Designing a nanobody against the flagellar protein FliS

The target, FliS from a Planctomycetales bacterium: MVEAYSTQEANSWTRIEMLIELYDATIAALEDARDAQRENRESDLYSHLLRGNRLMFGIIAGINRDVSEIGGDIERLCLFVVSCIRERNLDPAIKVLQTLRDGFEGIREQAIELERQGEVPDLSTDTSLISVA

The starting nanobody: EVQLVESGGGLVQPGGSLRLSCTASGMTNDFYSMGWYRQAPGNQRELAATIFLDIFPKYADSVKGRFTISRDKNTVYLQMNSLKPEDTAVYYCHLEQLLSIGSSSDYWGQGTQVTVSS

Predicted complex (target, then binder):
């Protein structure tokens, strides 16, 4: 089930759907880090922070700031999140990521439709968003 | 269609204050940036201040510390303090709406005149 499903589903995912999954994975990693921090589980905390940081670099690598001012704004917010992870200041990091995730969720249906109509770059030419997921 | 309704411009003496407002309607989603660009006679339109999602405002160096942008849902405000003659310009409300990754639309208001003179 998972093998056949994931292979076929991954080939059909739009850029926006993969991006939202990436935000969800990052939020989950930071929530796990916050739980480990609250419970003084230092080895788990370090592991979750590394995972969250890796996922953040995946998100940042996919930002095209040359196309819009919003791309630059998202990049600055993501760099703020990276600095929050470094400082182990996880609540504001999670809040910013949730805000961005909710924004992308709000445009999800429109973005899927535009991609199907060929109004956005082909998914096959932007491998940076899928290298982490 | 996105529409932007601006208000608050006018004539003020140097050192004075003005507050601009801009209300947006007709957006297809909430994922947008709003703000103000300004254009003095003979110059190119330039950024004054923008705000994305109501977090992390962005200012031109020439207005930092004097202008404050804020957003309440679909309305953006620009509080302009310690105004200088160099701030004289037409101020245009601007909205950039993200449509998908790497695709956005820009919308502009009709502009409001701000004049700072003795």
């Amino acid at each position: 089930m998972v093998e056949a499903y994931s292979t076929q589903e991954a080939n059909s995912w739009t850029r926006i759907e993969m991006l939202i999954e990436l935000y969800d994975a990052t939020i989950a990693a930071l929530e796990d880090a916050r739980d480990a921090q609250r419970e003084n589980r230092e080895s788990d905390l370090y592991s979750h922070l590394l995972r969250g940081n890796r996922l953040m670099f995946g998100i940042i690598a996919g930002i095209n700031r040359d196309v819009s001012e919003i791309g630059g704004d998202i990049e600055r917010l993501c760099l703020f999140v990276v600095s929050c992870i470094r400082e182990r200041n996880l609540d504001p990091a999670i809040k910013v990521l949730q805000t961005l995730r909710d924004g992308f969720e709000g445009i999800r249906e429109q973005a899927i439709e535009l991609e199907r109509q060929g109004e956005v770059p082909d998914l096959s030419t932007d491998t940076s968003l899928i290298s982490v997921a | 269609e996105v529409q932007l309704v601006e208000s608050g411009g006018g004539l003020v003496q140097p050192g004075g204050s003005l507050r601009l407002s801009c209300t947006a309607s007709g957006m297809t989603n909430d994922f947008y940036s709003m703000g103000w660009y300004r254009q003095a006679p003979g110059n190119q339109r330039e950024l004054a201040a923008t705000i994305f999602l109501d977090i992390f405002p962005k200012y031109a160096d020439s207005v930092k510390g004097r202008f404050t942008i804020s957003r309440d849902k679909n309305t953006v405000y620009l509080q302009m303090n310690s105004l200088k003659p160099e701030d004289t310009a037409v101020y245009y409300c601007h909205l950039e709406q993200l449509l998908s990754i790497g695709s956005s639309s820009d919308y502009w208001g009709q502009g409001t005149q701000v004049t700072v003179s003795s």

The site is mostly helical. The nanobody's CDR1 and CDR2 loops cover a hydrophobic patch that includes the target's Ile70, Leu77, Leu100 and Ile107, bordered by acidic Glu69 and Asp73, while CDR3 reaches the target's Arg15, Ile16 and Leu19. Numbering is sequential along each chain, not by an antibody scheme.

All structures and all effects of sequence changes are computed, not measured. Each variant changes the nanobody and is compared with the template, the best design so far.

Variant 1. Thr28 grazes the target's Gln110, and Leu99 packs against it. What happens on changing threonine 28 to alanine and leucine 99 to phenylalanine? Prediction: binding is greatly impaired, and no reliable complex emerges. A rigid ring may be too bulky at 99, though the lost threonine could also matter. The starting design remains the template.

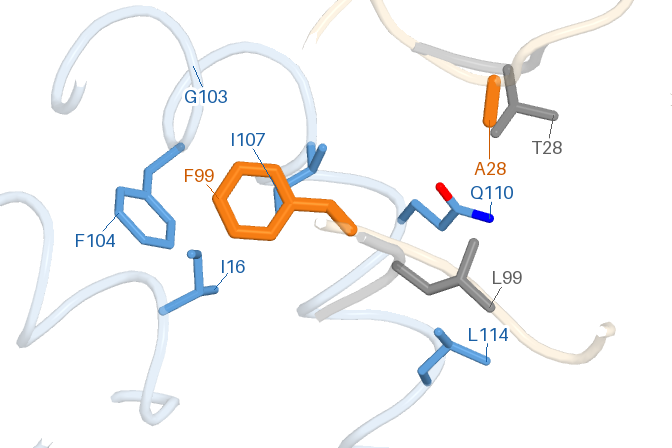
Leucine 99 to phenylalanine and threonine 28 to alanine, overlaid on the template's pose near target Ile107 and Gln110, with old side chains gray, new ones orange and target residues blue. Throughout, dashed lines are the polar contacts of just the one model drawn; the text follows the consensus of the predictions, so the two can differ.

Variant 2. Phe56 rests on the target's Leu77, and Lys58 forms salt bridges with its Glu69 and Asp73. What about phenylalanine 56 to tyrosine with lysine 58 to histidine? Prediction: the pair is very harmful, leaving the binder's placement uncertain, and is dropped. Histidine is shorter than lysine and mostly uncharged, so it probably cannot sustain those bridges.

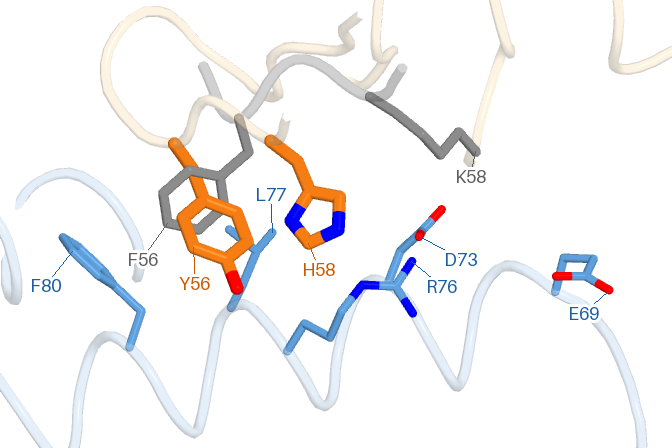
Phenylalanine 56 to tyrosine and lysine 58 to histidine, with target Glu69, Asp73, Arg76 and Leu77.

Variant 3. Thr28 and Ser104 only brush the target, at Gln110 and Ser68 respectively. How do threonine 28 to isoleucine and serine 104 to glycine fare? Prediction: they impair binding severely, with no dependable pose, and neither is kept. Such light contacts do not explain the result; loop shape may be involved.

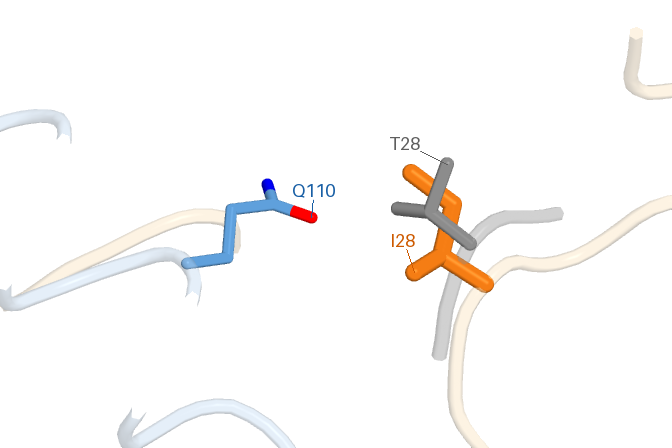
Threonine 28 to isoleucine, beside target Gln110.

Variant 4. Phe56 lies on the target's Leu77, and Ile101 on its Arg15, Ile16 and Leu19. What follows from phenylalanine 56 to tyrosine with isoleucine 101 to leucine? Prediction: binding improves, and this becomes the template. Both residues keep their partners, while Tyr56 adds the target's Asp73 and Arg76 and Leu101 adds its Phe104. A hydroxyl plausibly suits the charged rim, and leucine's branching may fit deeper, but the credit cannot be divided. Histidine now looks the likelier culprit in variant 2.

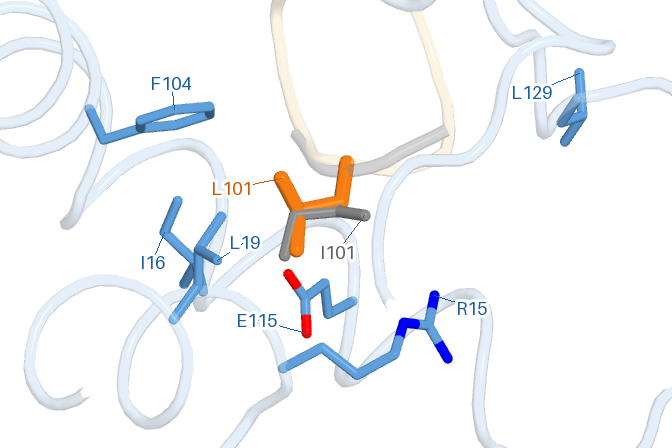
Isoleucine 101 to leucine, among target Arg15, Ile16, Leu19 and Phe104.

Variant 5. Ser33 sits lightly against the target's Ile70 and Asp73, and Tyr56 covers its Asp73, Arg76 and Leu77. What do serine 33 to arginine and tyrosine 56 to glycine do? Prediction: they are highly harmful, so the template stands. Arg33 packs on the target's Glu69 and Ile70 and pairs with Asp73, but Gly56 hardly reaches Arg76. The binder's Lys58 loses both salt bridges, and its Phe52 leaves the target's Leu100. One new ion pair seems poor compensation.

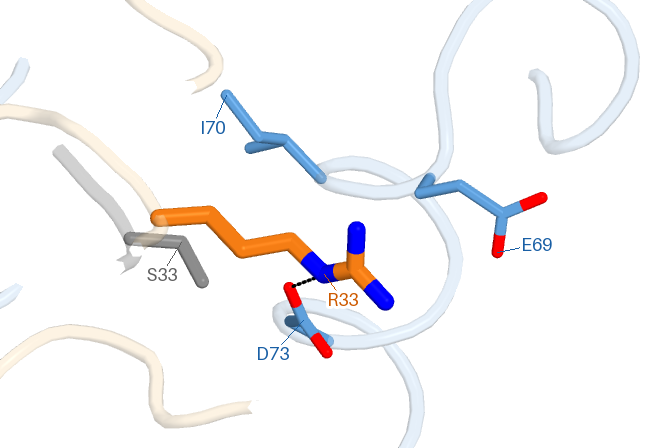
Serine 33 to arginine, with target Glu69, Ile70 and Asp73.

Variant 6. Phe52 contacts the target's Ile70, Asp73, Ile74, Leu77 and Leu100, and Ile55 its Leu77 and Thr99. What is the effect of phenylalanine 52 to methionine and isoleucine 55 to arginine? Prediction: binding suffers greatly, no convincing arrangement is found, and both are discarded. A charge against the target's Leu77 is a plausible cause, although flexible methionine may contribute.

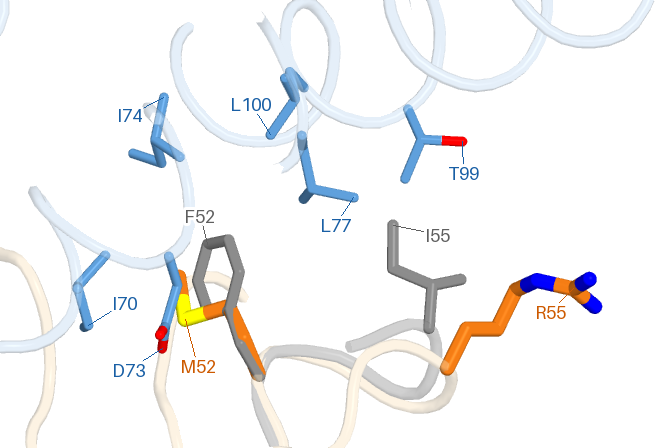
Phenylalanine 52 to methionine and isoleucine 55 to arginine, overlaid on the template's pose near target Ile70, Leu77 and Leu100.

Variant 7. Asn29 meets the target's Ile107, Tyr56 its Asp73, Arg76 and Leu77, Leu99 its Gln110, and Leu101 its Arg15, Ile16, Leu19 and Phe104. What if we combine asparagine 29 to histidine, tyrosine 56 to lysine, leucine 99 to isoleucine and leucine 101 to arginine? Prediction: the set is very harmful and yields no trustworthy complex, so the template stays. Lys56 and Arg101 would each put a positive charge near a target arginine and hydrophobic side chains, though no single change can be blamed.

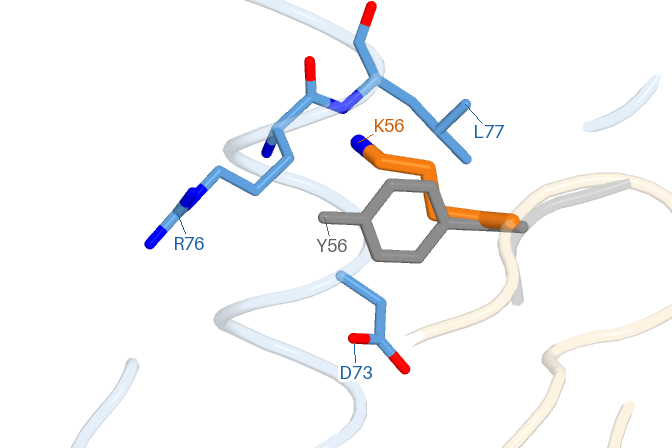
Tyrosine 56 to lysine, overlaid on the template's pose by target Asp73, Arg76 and Leu77.

Variant 8. Glu96 packs on the target's Ser68 and Ile70 and hydrogen-bonds to the backbone of its Glu69; Ser104 skims its Val67 and Ser68. What comes of glutamate 96 to asparagine and serine 104 to phenylalanine? Prediction: binding is strongly impaired, and neither is retained. Asn96 still touches Ile70 but hydrogen-bonds to Ser68 instead, while Phe104 of the binder packs on Val67 and Ser68. Glutamate's reach and charge may be needed to hold the target's backbone.

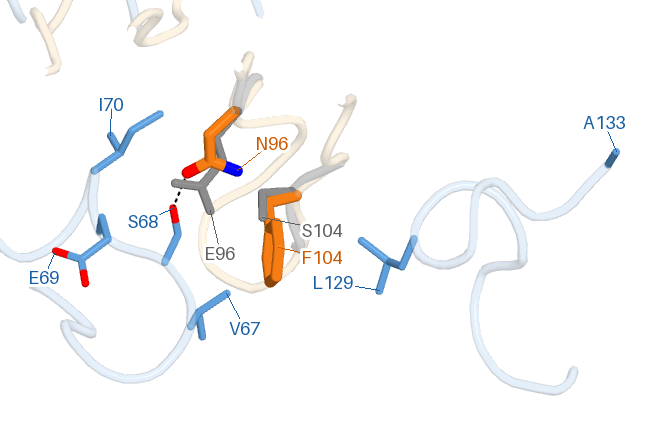
Glutamate 96 to asparagine and serine 104 to phenylalanine, with target Val67, Ser68, Glu69 and Ile70.

Variant 9. Asn29 leans on the target's Ile107, and Leu99 on its Gln110. How does asparagine 29 to glycine work with leucine 99 to phenylalanine? Prediction: the pair is severely harmful, with no settled pose, and is set aside. Phe99 recurs from variant 1, strengthening the suspicion of excess bulk, but glycine also removes a contacting side chain.

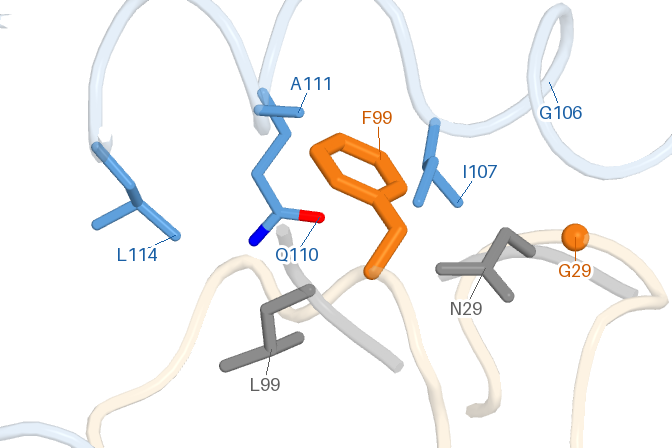
Leucine 99 to phenylalanine and asparagine 29 to glycine, overlaid on the template's pose near target Ile107 and Gln110.

Variant 10. Phe31 nestles among the target's Ile74, Leu100, Gly103, Phe104 and Ile107, while Ser33 grazes its Ile70 and Asp73. What should we expect from phenylalanine 31 to isoleucine and serine 33 to glutamine? Prediction: binding is greatly impaired and the complex is unresolved, leaving the template unchanged. Isoleucine may not fill the hollow beside the target's Gly103 as a ring does, and glutamine may crowd its neighbors.

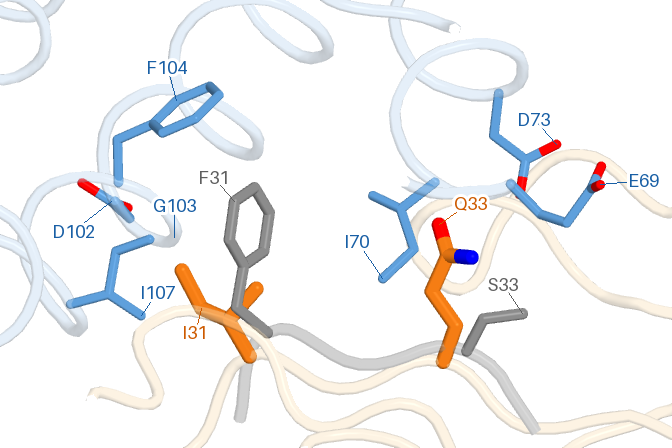
Phenylalanine 31 to isoleucine and serine 33 to glutamine, overlaid on the template's pose near target Ile70, Gly103, Phe104 and Ile107.

Variant 11. Phe52 spans the target's Ile70, Asp73, Ile74, Leu77 and Leu100, and Gly102 just meets its Val67. What about phenylalanine 52 to leucine and glycine 102 to leucine? Prediction: together they are helpful and give the next template. Leu52 keeps only Ile70 and Asp73, Leu102 brushes the target's Arg15, and the binder's Phe31 loses Leu100. These contacts do not explain the gain; replacing glycine might steady CDR3.

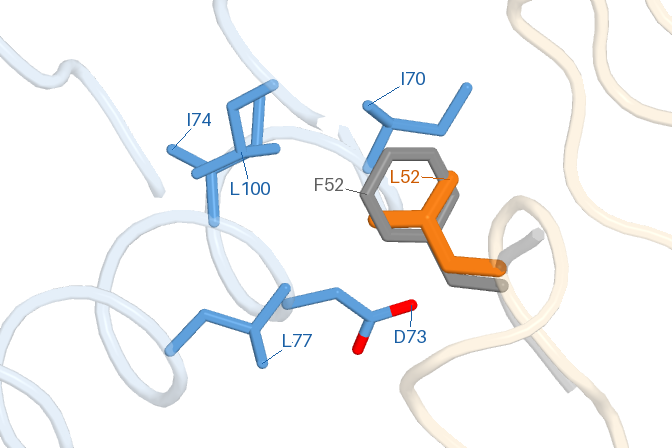
Phenylalanine 52 to leucine, with target Ile70, Asp73, Ile74, Leu77 and Leu100.

Variant 12. Ser33 now packs on the target's Ile70, and Tyr56 lies across its Asp73, Arg76 and Leu77, hydrogen-bonding to Arg76. What results from serine 33 to histidine and tyrosine 56 to glutamine? Prediction: they are highly harmful, giving no credible pose, and are rejected. Glutamine can hydrogen-bond but lacks the ring's broad face, and position 33 may again be overfilled.

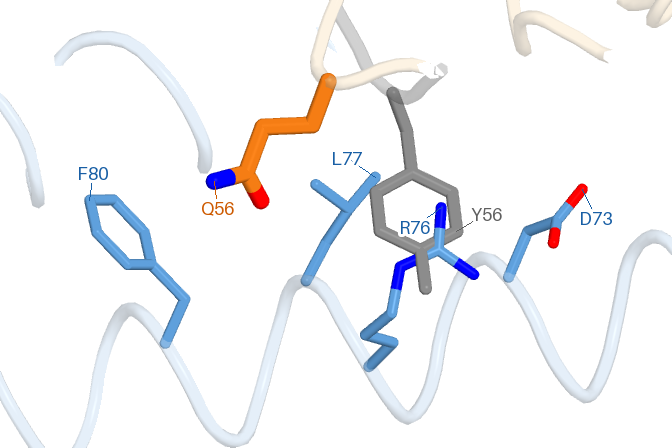
Tyrosine 56 to glutamine, with target Asp73, Arg76 and Leu77.

Variant 13. Tyr56 holds those same contacts, whereas Tyr107 has no lasting contact with the target. How do tyrosine 56 to threonine and tyrosine 107 to tryptophan compare with the template? Prediction: they impair binding and are not carried forward. Neither new residue steadily touches the target, and the binder's Lys58 loses its bridge to the target's Glu69. Threonine has a hydroxyl but is probably too short to stand in for tyrosine.

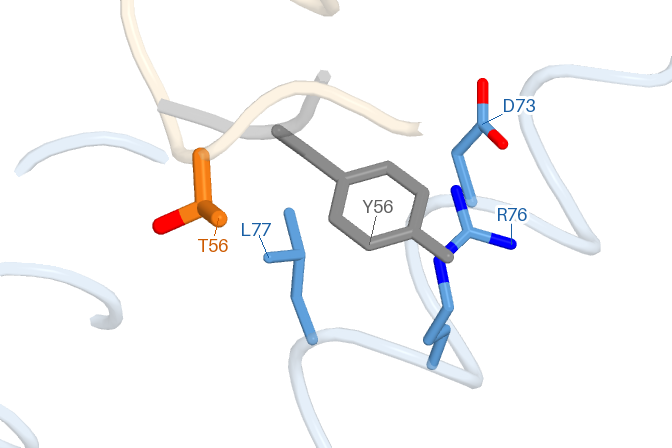
Tyrosine 56 to threonine, with target Asp73, Arg76 and Leu77.

Variant 14. Gln97 grazes the target's Ile70 and Ser103 its Leu114, while Asp30 and Ser105 make no stable contact. What happens with aspartate 30 to asparagine, glutamine 97 to leucine, serine 103 to arginine and serine 105 to threonine? Prediction: binding improves, and all four enter the template. Arg103 forms a salt bridge with the target's Glu119, and the binder's Leu102 settles against the target's Val120 and Pro121. The other three new residues have no steady partner. Engaging this target loop is a likely explanation, though no change is tested alone.

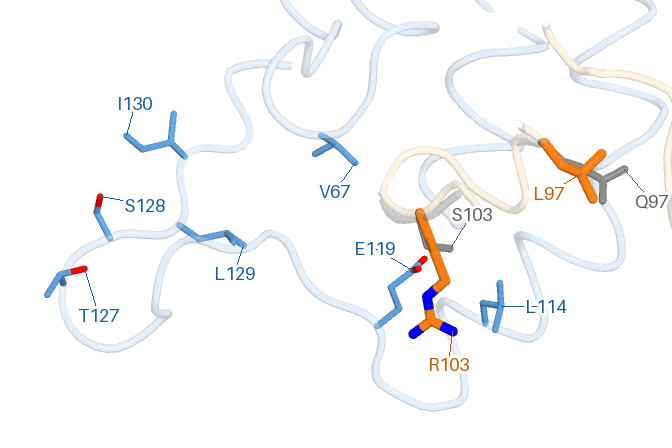
Serine 103 to arginine and glutamine 97 to leucine, with target Val67, Leu114 and Glu119.

Variant 15. Lys58 bridges the target's Glu69 and Asp73, close to the like charge of its Arg76, and Leu99 rests on its Gln110. What do lysine 58 to arginine and leucine 99 to valine bring? Prediction: they are harmless but offer no clear gain, so the template stays. Arg58 keeps both bridges and Val99 keeps Gln110, although the binder's Ser33 leaves Ile70 and its Tyr56 loses the hydrogen bond to Arg76. Preserving positive charge and aliphatic character seems sufficient here.

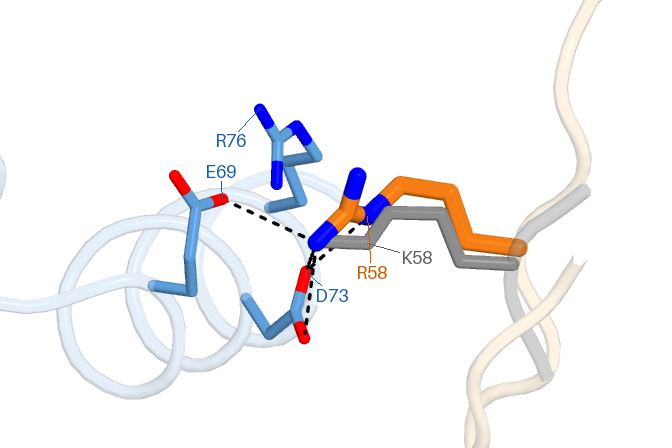
Lysine 58 to arginine, with target Glu69, Asp73 and Arg76.

Variant 16. Asn29 touches the target's Ile107, and Leu102 its Glu119, Val120 and Pro121. What is the result of asparagine 29 to isoleucine and leucine 102 to proline? Prediction: binding is greatly impaired, and both are dropped. Ile29 adds the target's Gln110, but Pro102 shifts to its Asp66. The binder's Leu99 loses Gln110, its Ser100 a hydrogen bond to Glu119, and its Leu101 the contact with Arg15. This suggests that proline reshapes CDR3.

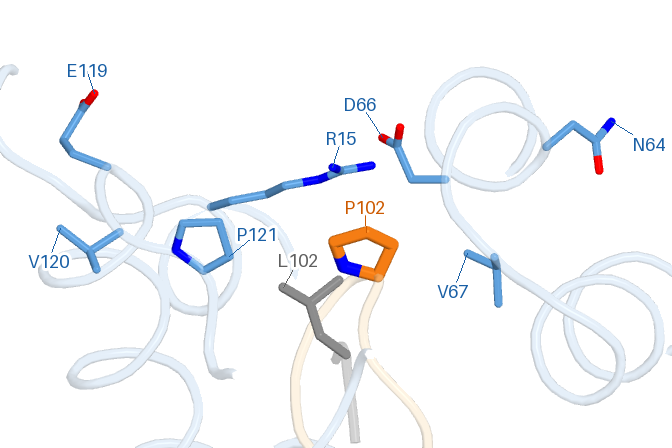
Leucine 102 to proline, with target Asp66, Glu119, Val120 and Pro121.

The best design is variant 14, which includes the changes of variants 4 and 11: EVQLVESGGGLVQPGGSLRLSCTASGMTNNFYSMGWYRQAPGNQRELAATILLDIYPKYADSVKGRFTISRDKNTVYLQMNSLKPEDTAVYYCHLELLLSLLRSTDYWGQGTQVTVSS

It is predicted to bind far better than the starting nanobody, with a confidently modelled interface.

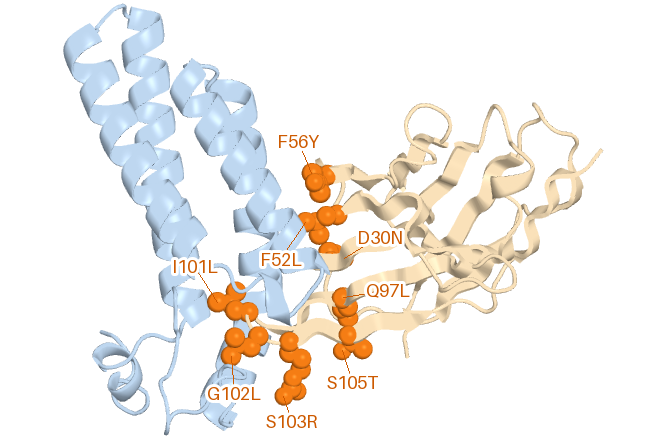
The final complex, with the target pale blue, the binder pale orange and side chains that differ from the start as orange spheres.

What does FliS want from a binder? Since changes always come in groups, preferences at single positions are inferences. On the hydrophobic patch, the predictions favor an aromatic Phe31 against the target's Ile74, Gly103 and Phe104, with aliphatic Leu52, Ile55 and Leu98 around its Ile70, Leu77 and Ile107. At the charged rim they favor Tyr56 across the target's Asp73, Arg76 and Leu77, lysine or arginine at 58 for its Glu69 and Asp73, and Glu96 to hold the backbone there. Further along CDR3, they favor leucine or valine at 99, Leu101 beside the target's Ile16 and Leu19, and Ser100, Leu102 and Arg103 on its loop from Glu119 to Pro121.

The predictions argue against enlarging Ser33, removing the ring at 31 or 56, placing a ring at 99 or proline at 102, and introducing positive charge at 55 or 101. They also favor leaving the binder's Thr28, Asn29 and Ser104 alone, since every variant that alters one is predicted to bind much worse.